User: A glutamate sits near a leucine and an isoleucine on the strands of my target, a carboxypeptidase regulatory-like domain-containing protein. I have an antibody Fv for that site, numbered sequentially along each chain.

Target: MRVSIAAVLTAFSLFLTGCGGGGDTPDLGKVYGKVTIDGNPAASVLVTYTPAAGGRQSIGETGPDGSYQLVYSSDNMGAIIGEHNVTISSIVELDPESADTMNPGSSVPKEYLDVTKTVTVDAGSNEIDLTYP

Starting design: VH: EVQLQESGPSLVKPSQTLSLTCSVTGDSITKGPSSWIRKFPGNKLEYMGYIYNEDYDLYHPSLKSRISITRDTSKNQHYLQLSSVTTEDTATYYCANYGTIYWGEGTLVTVSA VL: DIVLTQSPATLSVTPGDSVSLSCRASQSVNGYLHWYQQKSHESPRLLIKYTSTLLSGIPSRFSGSGSGTDFTLSINSVETEDFGMYFCQQRHNFPYTFGGGTKLEIK

A model of the two together, with the target as the first chain:
Amino acid sequence: MRVSIAAVLTAFSLFLTGCGGGGDTPDLGKVYGKVTIDGNPAASVLVTYTPAAGGRQSIGETGPDGSYQLVYSSDNMGAIIGEHNVTISSIVELDPESADTMNPGSSVPKEYLDVTKTVTVDAGSNEIDLTYP
Amino acid sequence: EVQLQESGPSLVKPSQTLSLTCSVTGDSITKGPSSWIRKFPGNKLEYMGYIYNEDYDLYHPSLKSRISITRDTSKNQHYLQLSSVTTEDTATYYCANYGTIYWGEGTLVTVSA
Amino acid sequence: DIVLTQSPATLSVTPGDSVSLSCRASQSVNGYLHWYQQKSHESPRLLIKYTSTLLSGIPSRFSGSGSGTDFTLSINSVETEDFGMYFCQQRHNFPYTFGGGTKLEIK
């Protein structure tokens, strides 16, 4: 995964071609959990797991109860096994009358946009709750 | 005000690659996923996939062997490529941003010999 | 893939009538159910996100309800600008899928 750019592109292509249990797909752990902001479930939040050692991110969107599940690729749920840097961001929802107006309660407060949490993804299923602060 | 506009050919021959551009004005495409959706004759909608950033894209499993969604953040544009098209790919193609809140006007693409 | 079945396919009403449009999922979508309106020659417009949350600027005569696999879009006292297609979408599992639509038309 950390080899030269050309090797990474070839490995990425092989991973995509071999997705679904081939030797080219990295080992994944399934990840689910809840996002809580200031004591409340946070809906409409994008949760991004970035492997610390490099490789493809995994992303989930929180639902009405703040729950999320990570998607690695079209064929695979979860995230690469190992340490991840986790960030959250808002899905921007704009008032039809103003591009600068966001739907209240669906935004991540600015103070939490710069927060990076470090978590570990193990083989199997991982329940990882993310609480801000 | 955020506006999206699709551009590209309206007629493509079978086996060719369909290439479309989405031009976005009014806000940055880096604030969320950039998506493509198509509407077939008969009002069937299909979410084709999205690009989140240069390290993450996600495609409908039935399209994954022939679809590519990319973006150029300096031009505030994102792009759809669909290879090896058949008449079954005839549809109105929409780009969308910000959790599918903003949609382009749509562009009809006909695949015909 | 999660299949969404919308019913009825067509609903013919007179302005002022109240209506309900159904969307049924083949498996639970955990409240990740959204509603879109598409009028003739226009792009889809998001009305309701997450089952019941009305987008800003959408008239309060629109409401959404449901849970699990069964969802409803309600329009209290249909107005002439409401005629068109209505689609549900789930975003619980990728690929995200749409229902086949309900056409709301004038009687």

Advisor: The structures and outcomes I describe are computed predictions, so real binding may differ.

User: Does heavy-chain Tyr52→Glu / light-chain Gly31→Ser/Arg91→Ser make this a better binder?

Advisor: No, a far worse one is predicted, with no reliable pose. Originally, heavy-chain Tyr52 rests on target Leu46 and Ile59, light-chain Arg91 pairs with target Glu61, and light-chain Gly31 grazes target Pro64. Charge on a hydrophobic patch and a lost salt bridge could both hurt.

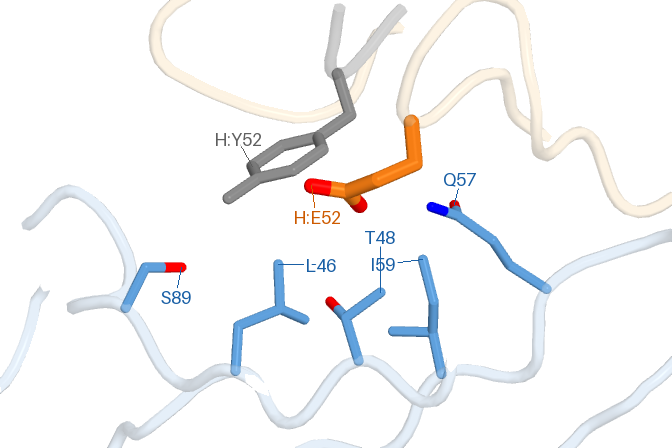
Heavy-chain Tyr52→Glu, old side chain gray and new orange, with target Leu46 and Ile59 in blue. The close-ups each come from a single predicted structure, whose polar contacts are dashed; the text goes by what most predictions agree on, which may be fewer bonds.

User: Summarise the binding consequence of heavy-chain Tyr52→Asp / light-chain Tyr50→Phe/Ser56→Asn.

Advisor: Greatly reduced predicted binding, and an uncertain placement. A carboxylate again replaces the ring on the hydrophobic patch. Light-chain Tyr50 hydrogen-bonds to target Ser44 and Glu61, which phenylalanine's side chain cannot do, and light-chain Ser56 bonds to target Asp95. Any of these changes could be responsible.

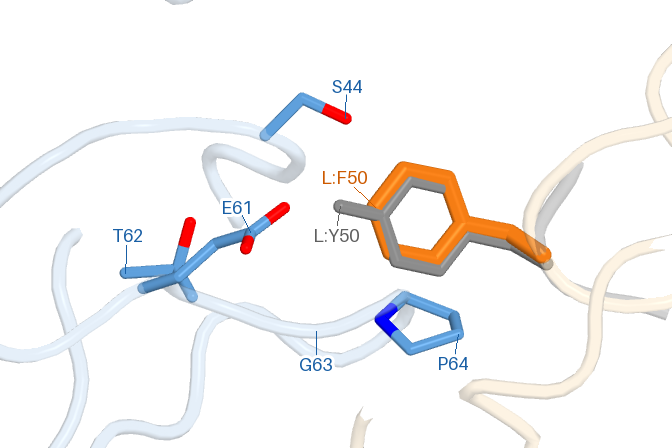
Light-chain Tyr50→Phe, overlaid on the earlier pose, with target Ser44 and Glu61.

User: Is light-chain Lys49→Arg/Tyr50→Asp/His92→Glu stronger than the running best?

Advisor: No, it is modelled as equivalent. Light-chain position 49 trades a salt bridge with target Glu93 for a hydrogen bond to Ser44. Light-chain Asp50 keeps target Ser44 and Pro64 but loses Glu61, while position 92 still only brushes target Gln69.

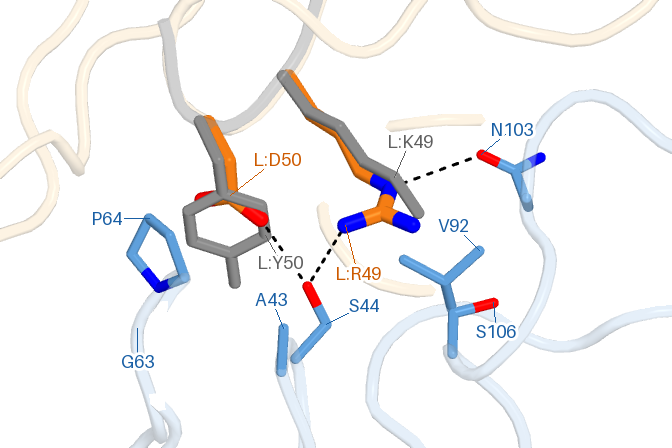
Light-chain Lys49→Arg/Tyr50→Asp with target Ser44 and Pro64.

User: With heavy-chain Tyr56→Ile, does the binder become less sticky?

Advisor: Yes, much less sticky in the prediction, which finds no dependable pose. The tyrosine lies along target Arg56 through Ile59 and hydrogen-bonds to the backbone of Val71. A shorter, branched side chain probably cannot cover that stretch.

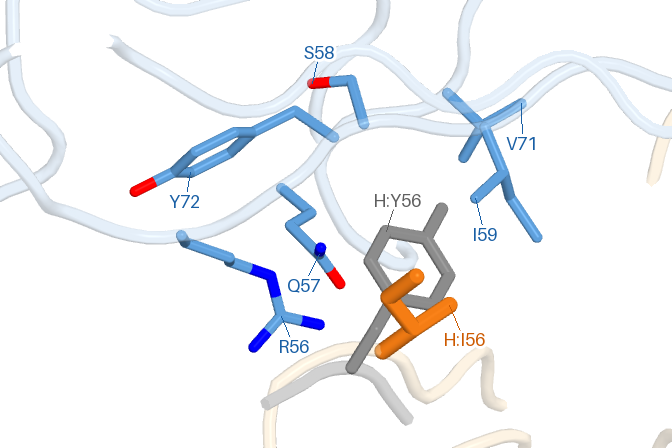
Heavy-chain Tyr56→Ile with target Arg56 through Ile59 and Val71.

User: After heavy-chain Leu58→Asp, how well does it bind?

Advisor: Far less well, by prediction, and its placement becomes unclear. The leucine sits against target Val71 and Ser73. Aspartate likely gives up that packing and is costly to strip of water.

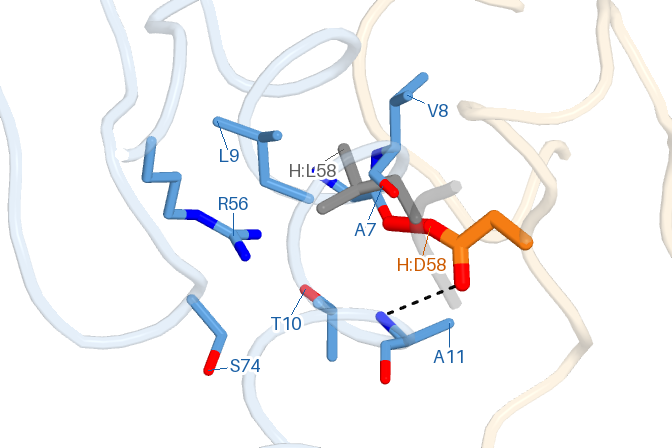
Heavy-chain Leu58→Asp with target Ala7 through Ala11, Arg56 and Ser74.

User: Does heavy-chain Tyr50→Phe make it a better binder?

Advisor: No, it is expected to be about the same. The tyrosine has no consistent target contact, whereas phenylalanine meets target Ile59. Elsewhere, light-chain Ser56 stops packing against target Asp95. The starting design remains the running best.

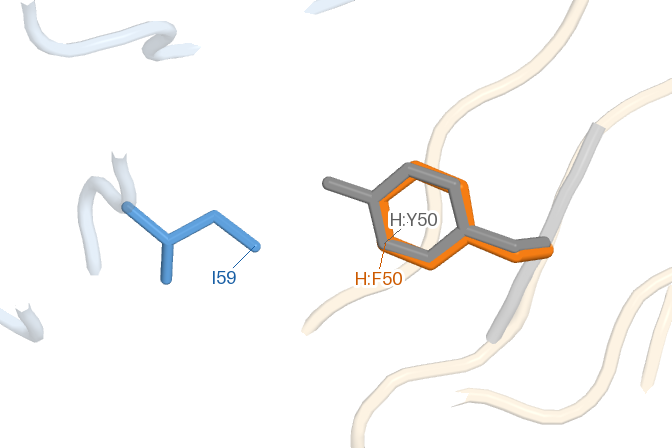
Heavy-chain Tyr50→Phe with target Ile59.

User: Summarise what heavy-chain Tyr52→Met/Ile101→Asn/Tyr102→Trp does to binding.

Advisor: Essentially unaltered predicted binding. Each replacement keeps its predecessor's partners: Met52 on target Leu46 and Ile59, Asn101 on target Glu93, and Trp102 on target Leu94. This suggests heavy-chain position 52 can manage with hydrophobic bulk and no ring.

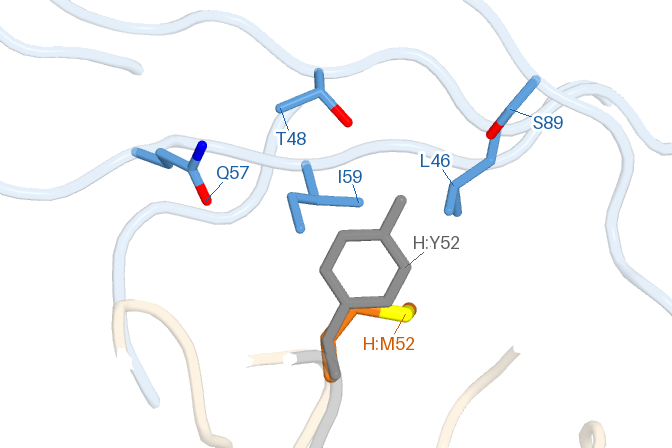
Heavy-chain Tyr52→Met with target Leu46 and Ile59.

User: Is heavy-chain Tyr56→Arg/Asp57→Ser/Gly99→Gln stronger than the running best?

Advisor: No, it is computed to be far weaker, without a convincing pose. The heavy chain loses the Tyr56 ring and the Asp57 salt bridge to target Arg56, and the incoming arginine may repel that same target residue. Glutamine also adds bulk where glycine skims target Ile91. These effects cannot be separated here.

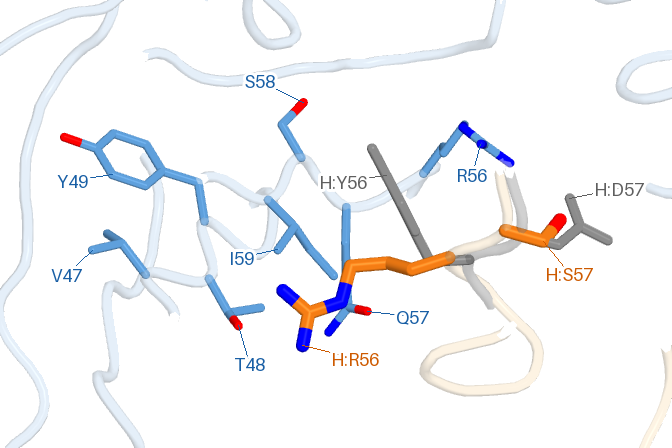
Heavy-chain Tyr56→Arg/Asp57→Ser, overlaid on the earlier pose, with target Arg56 through Ile59.

User: Does heavy-chain Tyr59→Asp leave it less sticky?

Advisor: No, about equally sticky in the model. The backbone hydrogen bond to target Ser74 fades to a faint touch, while light-chain Phe94 gains contact with that serine. The tyrosine ring seems dispensable.

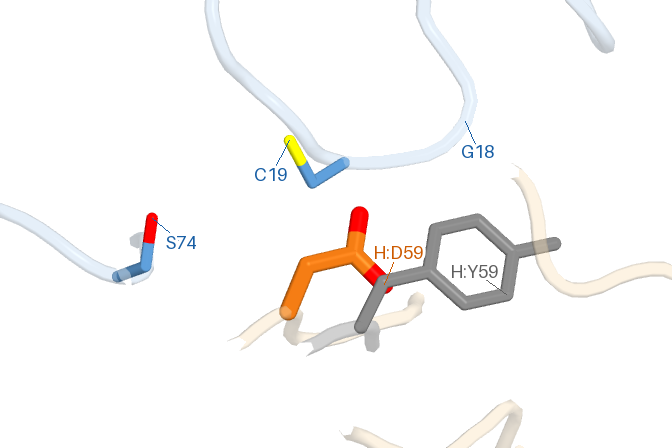
Heavy-chain Tyr59→Asp with target Gly18, Cys19 and Ser74.

User: After heavy-chain Tyr59→Phe/Ile101→Val / light-chain Tyr50→Arg, how well does it bind?

Advisor: Predicted binding is much poorer, and no pose is trustworthy. The heavy-chain positions, which contact target Ser74 and Glu93, tolerate other replacements. Suspicion therefore falls on light-chain Arg50, perhaps too long for the tyrosine's place by target Ser44, Gly63 and Pro64, though nothing isolates it.

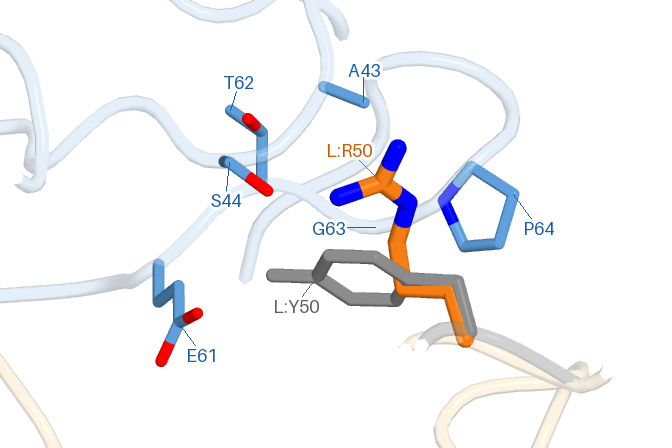
Light-chain Tyr50→Arg, overlaid on the earlier pose, with target Ser44, Gly63 and Pro64.

User: Does heavy-chain Tyr50→Phe/Asp55→Arg / light-chain Tyr50→Pro make a better binder?

Advisor: Yes, it is predicted to, and this variant becomes the running best. Heavy-chain Asp55 hardly reaches target Arg56 and Gln57. Arginine lies against target Phe12 and Gln57, hydrogen-bonds to the backbone of Gly55, and pairs backbone to backbone with Gln57. Its length and hydrogen-bond donors plausibly suit this loop's carbonyls.

Heavy-chain Phe50 meets target Ile59, and light-chain Pro50 keeps only target Pro64 of the tyrosine's partners. The pose shifts: heavy-chain Tyr56 and Leu58 gain target Tyr72 and Ser74 respectively, while light-chain Tyr32 loses target Pro64. Heavy-chain Phe50 is neutral alone, so the gain probably needs at least one of the other changes.

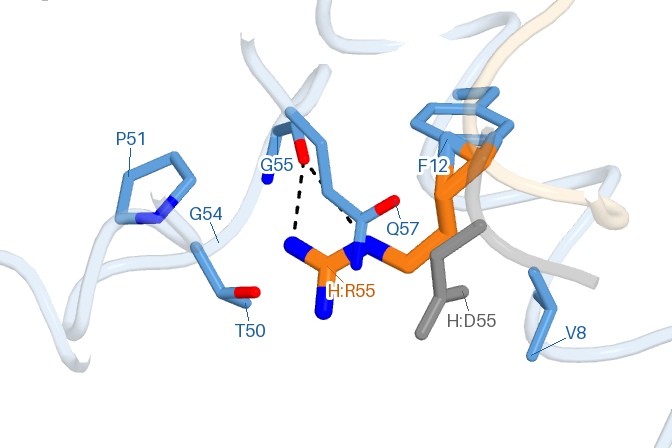
Heavy-chain Asp55→Arg with target Phe12, Gly55 and Gln57.

User: Summarise the consequence of adding heavy-chain Ser34→Trp.

Advisor: Greatly enhanced predicted binding, making this the running best. Serine has no lasting target contact, but tryptophan reaches target Leu94, likely shielding that hydrophobic side chain from water. Heavy-chain Pro33 also gains target Leu46, and heavy-chain Tyr98 meets target Ile91 and hydrogen-bonds to Glu61. That apparently outweighs the contacts lost by heavy-chain Arg55, Tyr56 and Tyr59: packing with target Phe12, packing with Val71 and the bond to Ser74, respectively.

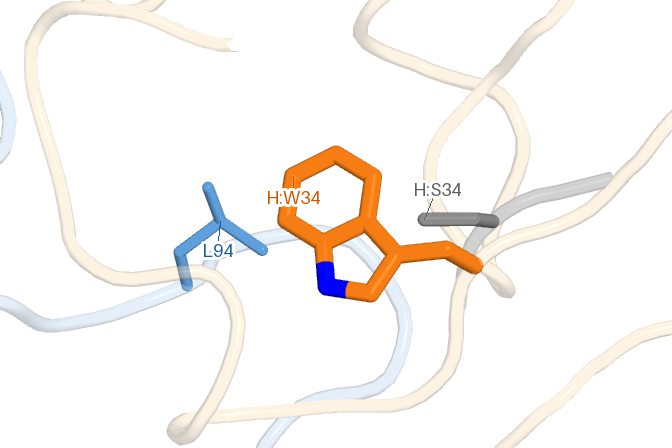
Heavy-chain Ser34→Trp with target Leu94.

User: Is heavy-chain Tyr56→Phe stronger than the running best?

Advisor: No, equivalent as modelled, so tyrosine stays. Phenylalanine still covers target Arg56 through Ile59 and Tyr72, losing only the bond to the Val71 backbone. Given the result with isoleucine, the ring appears to matter more than the hydroxyl.

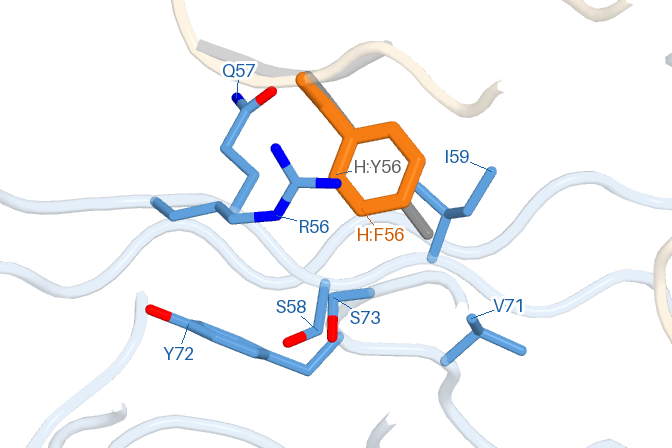
Heavy-chain Tyr56→Phe with target Arg56 through Ile59, Val71 and Tyr72.

User: With light-chain His92→Tyr, does it become less sticky?

Advisor: No, it is predicted to become stickier, and the change is kept. Histidine has no regular target partner, and tyrosine only grazes target Gln69. Elsewhere, heavy-chain Lys64 gains a hydrogen bond to target Ser74. These contacts do not clearly explain the improvement.

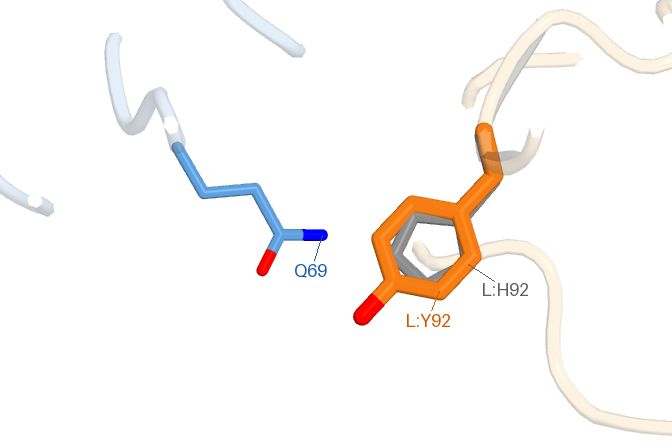
Light-chain His92→Tyr with target Gln69.

User: Which design is best overall?

Advisor: That variant, predicted to bind far better than the start. It carries heavy-chain Ser34→Trp/Tyr50→Phe/Asp55→Arg and light-chain Tyr50→Pro/His92→Tyr.

Final design: VH: EVQLQESGPSLVKPSQTLSLTCSVTGDSITKGPWSWIRKFPGNKLEYMGFIYNERYDLYHPSLKSRISITRDTSKNQHYLQLSSVTTEDTATYYCANYGTIYWGEGTLVTVSA VL: DIVLTQSPATLSVTPGDSVSLSCRASQSVNGYLHWYQQKSHESPRLLIKPTSTLLSGIPSRFSGSGSGTDFTLSINSVETEDFGMYFCQQRYNFPYTFGGGTKLEIK

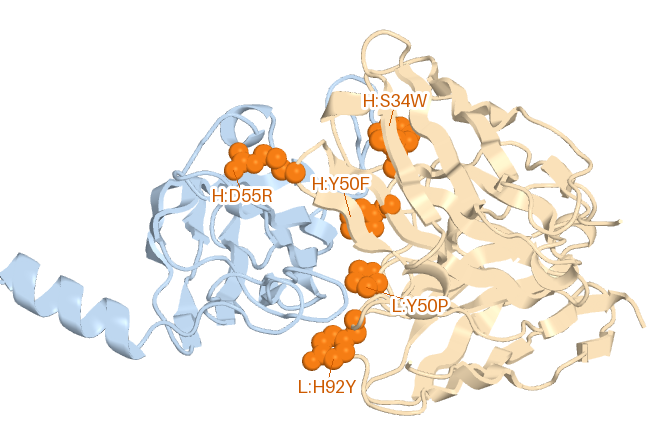
The final complex, target pale blue and binder pale orange, with side chains that differ from the start as orange spheres.

User: What does this target want from a binder?

Advisor: The predictions favor hydrophobic cover from the heavy chain: tryptophan at 34 on target Leu94, an aromatic ring at 56 along target Arg56 through Ile59, leucine at 58 by target Ser73, and tyrosine or methionine at 52 on target Ile59.

They also favor light-chain Tyr92 and, as a group, heavy-chain Phe50 and Arg55 with light-chain Pro50. The best design keeps salt bridges from heavy-chain Asp57 and Lys64 to target Arg56 and Asp75, and from light-chain Arg91 to target Glu61, though none is tested alone.

They disfavor isoleucine at heavy-chain 56 and aspartate at 58. With less certainty, because other changes accompany them, they also argue against acids at heavy-chain 52 and arginine at heavy-chain 56 or light-chain 50.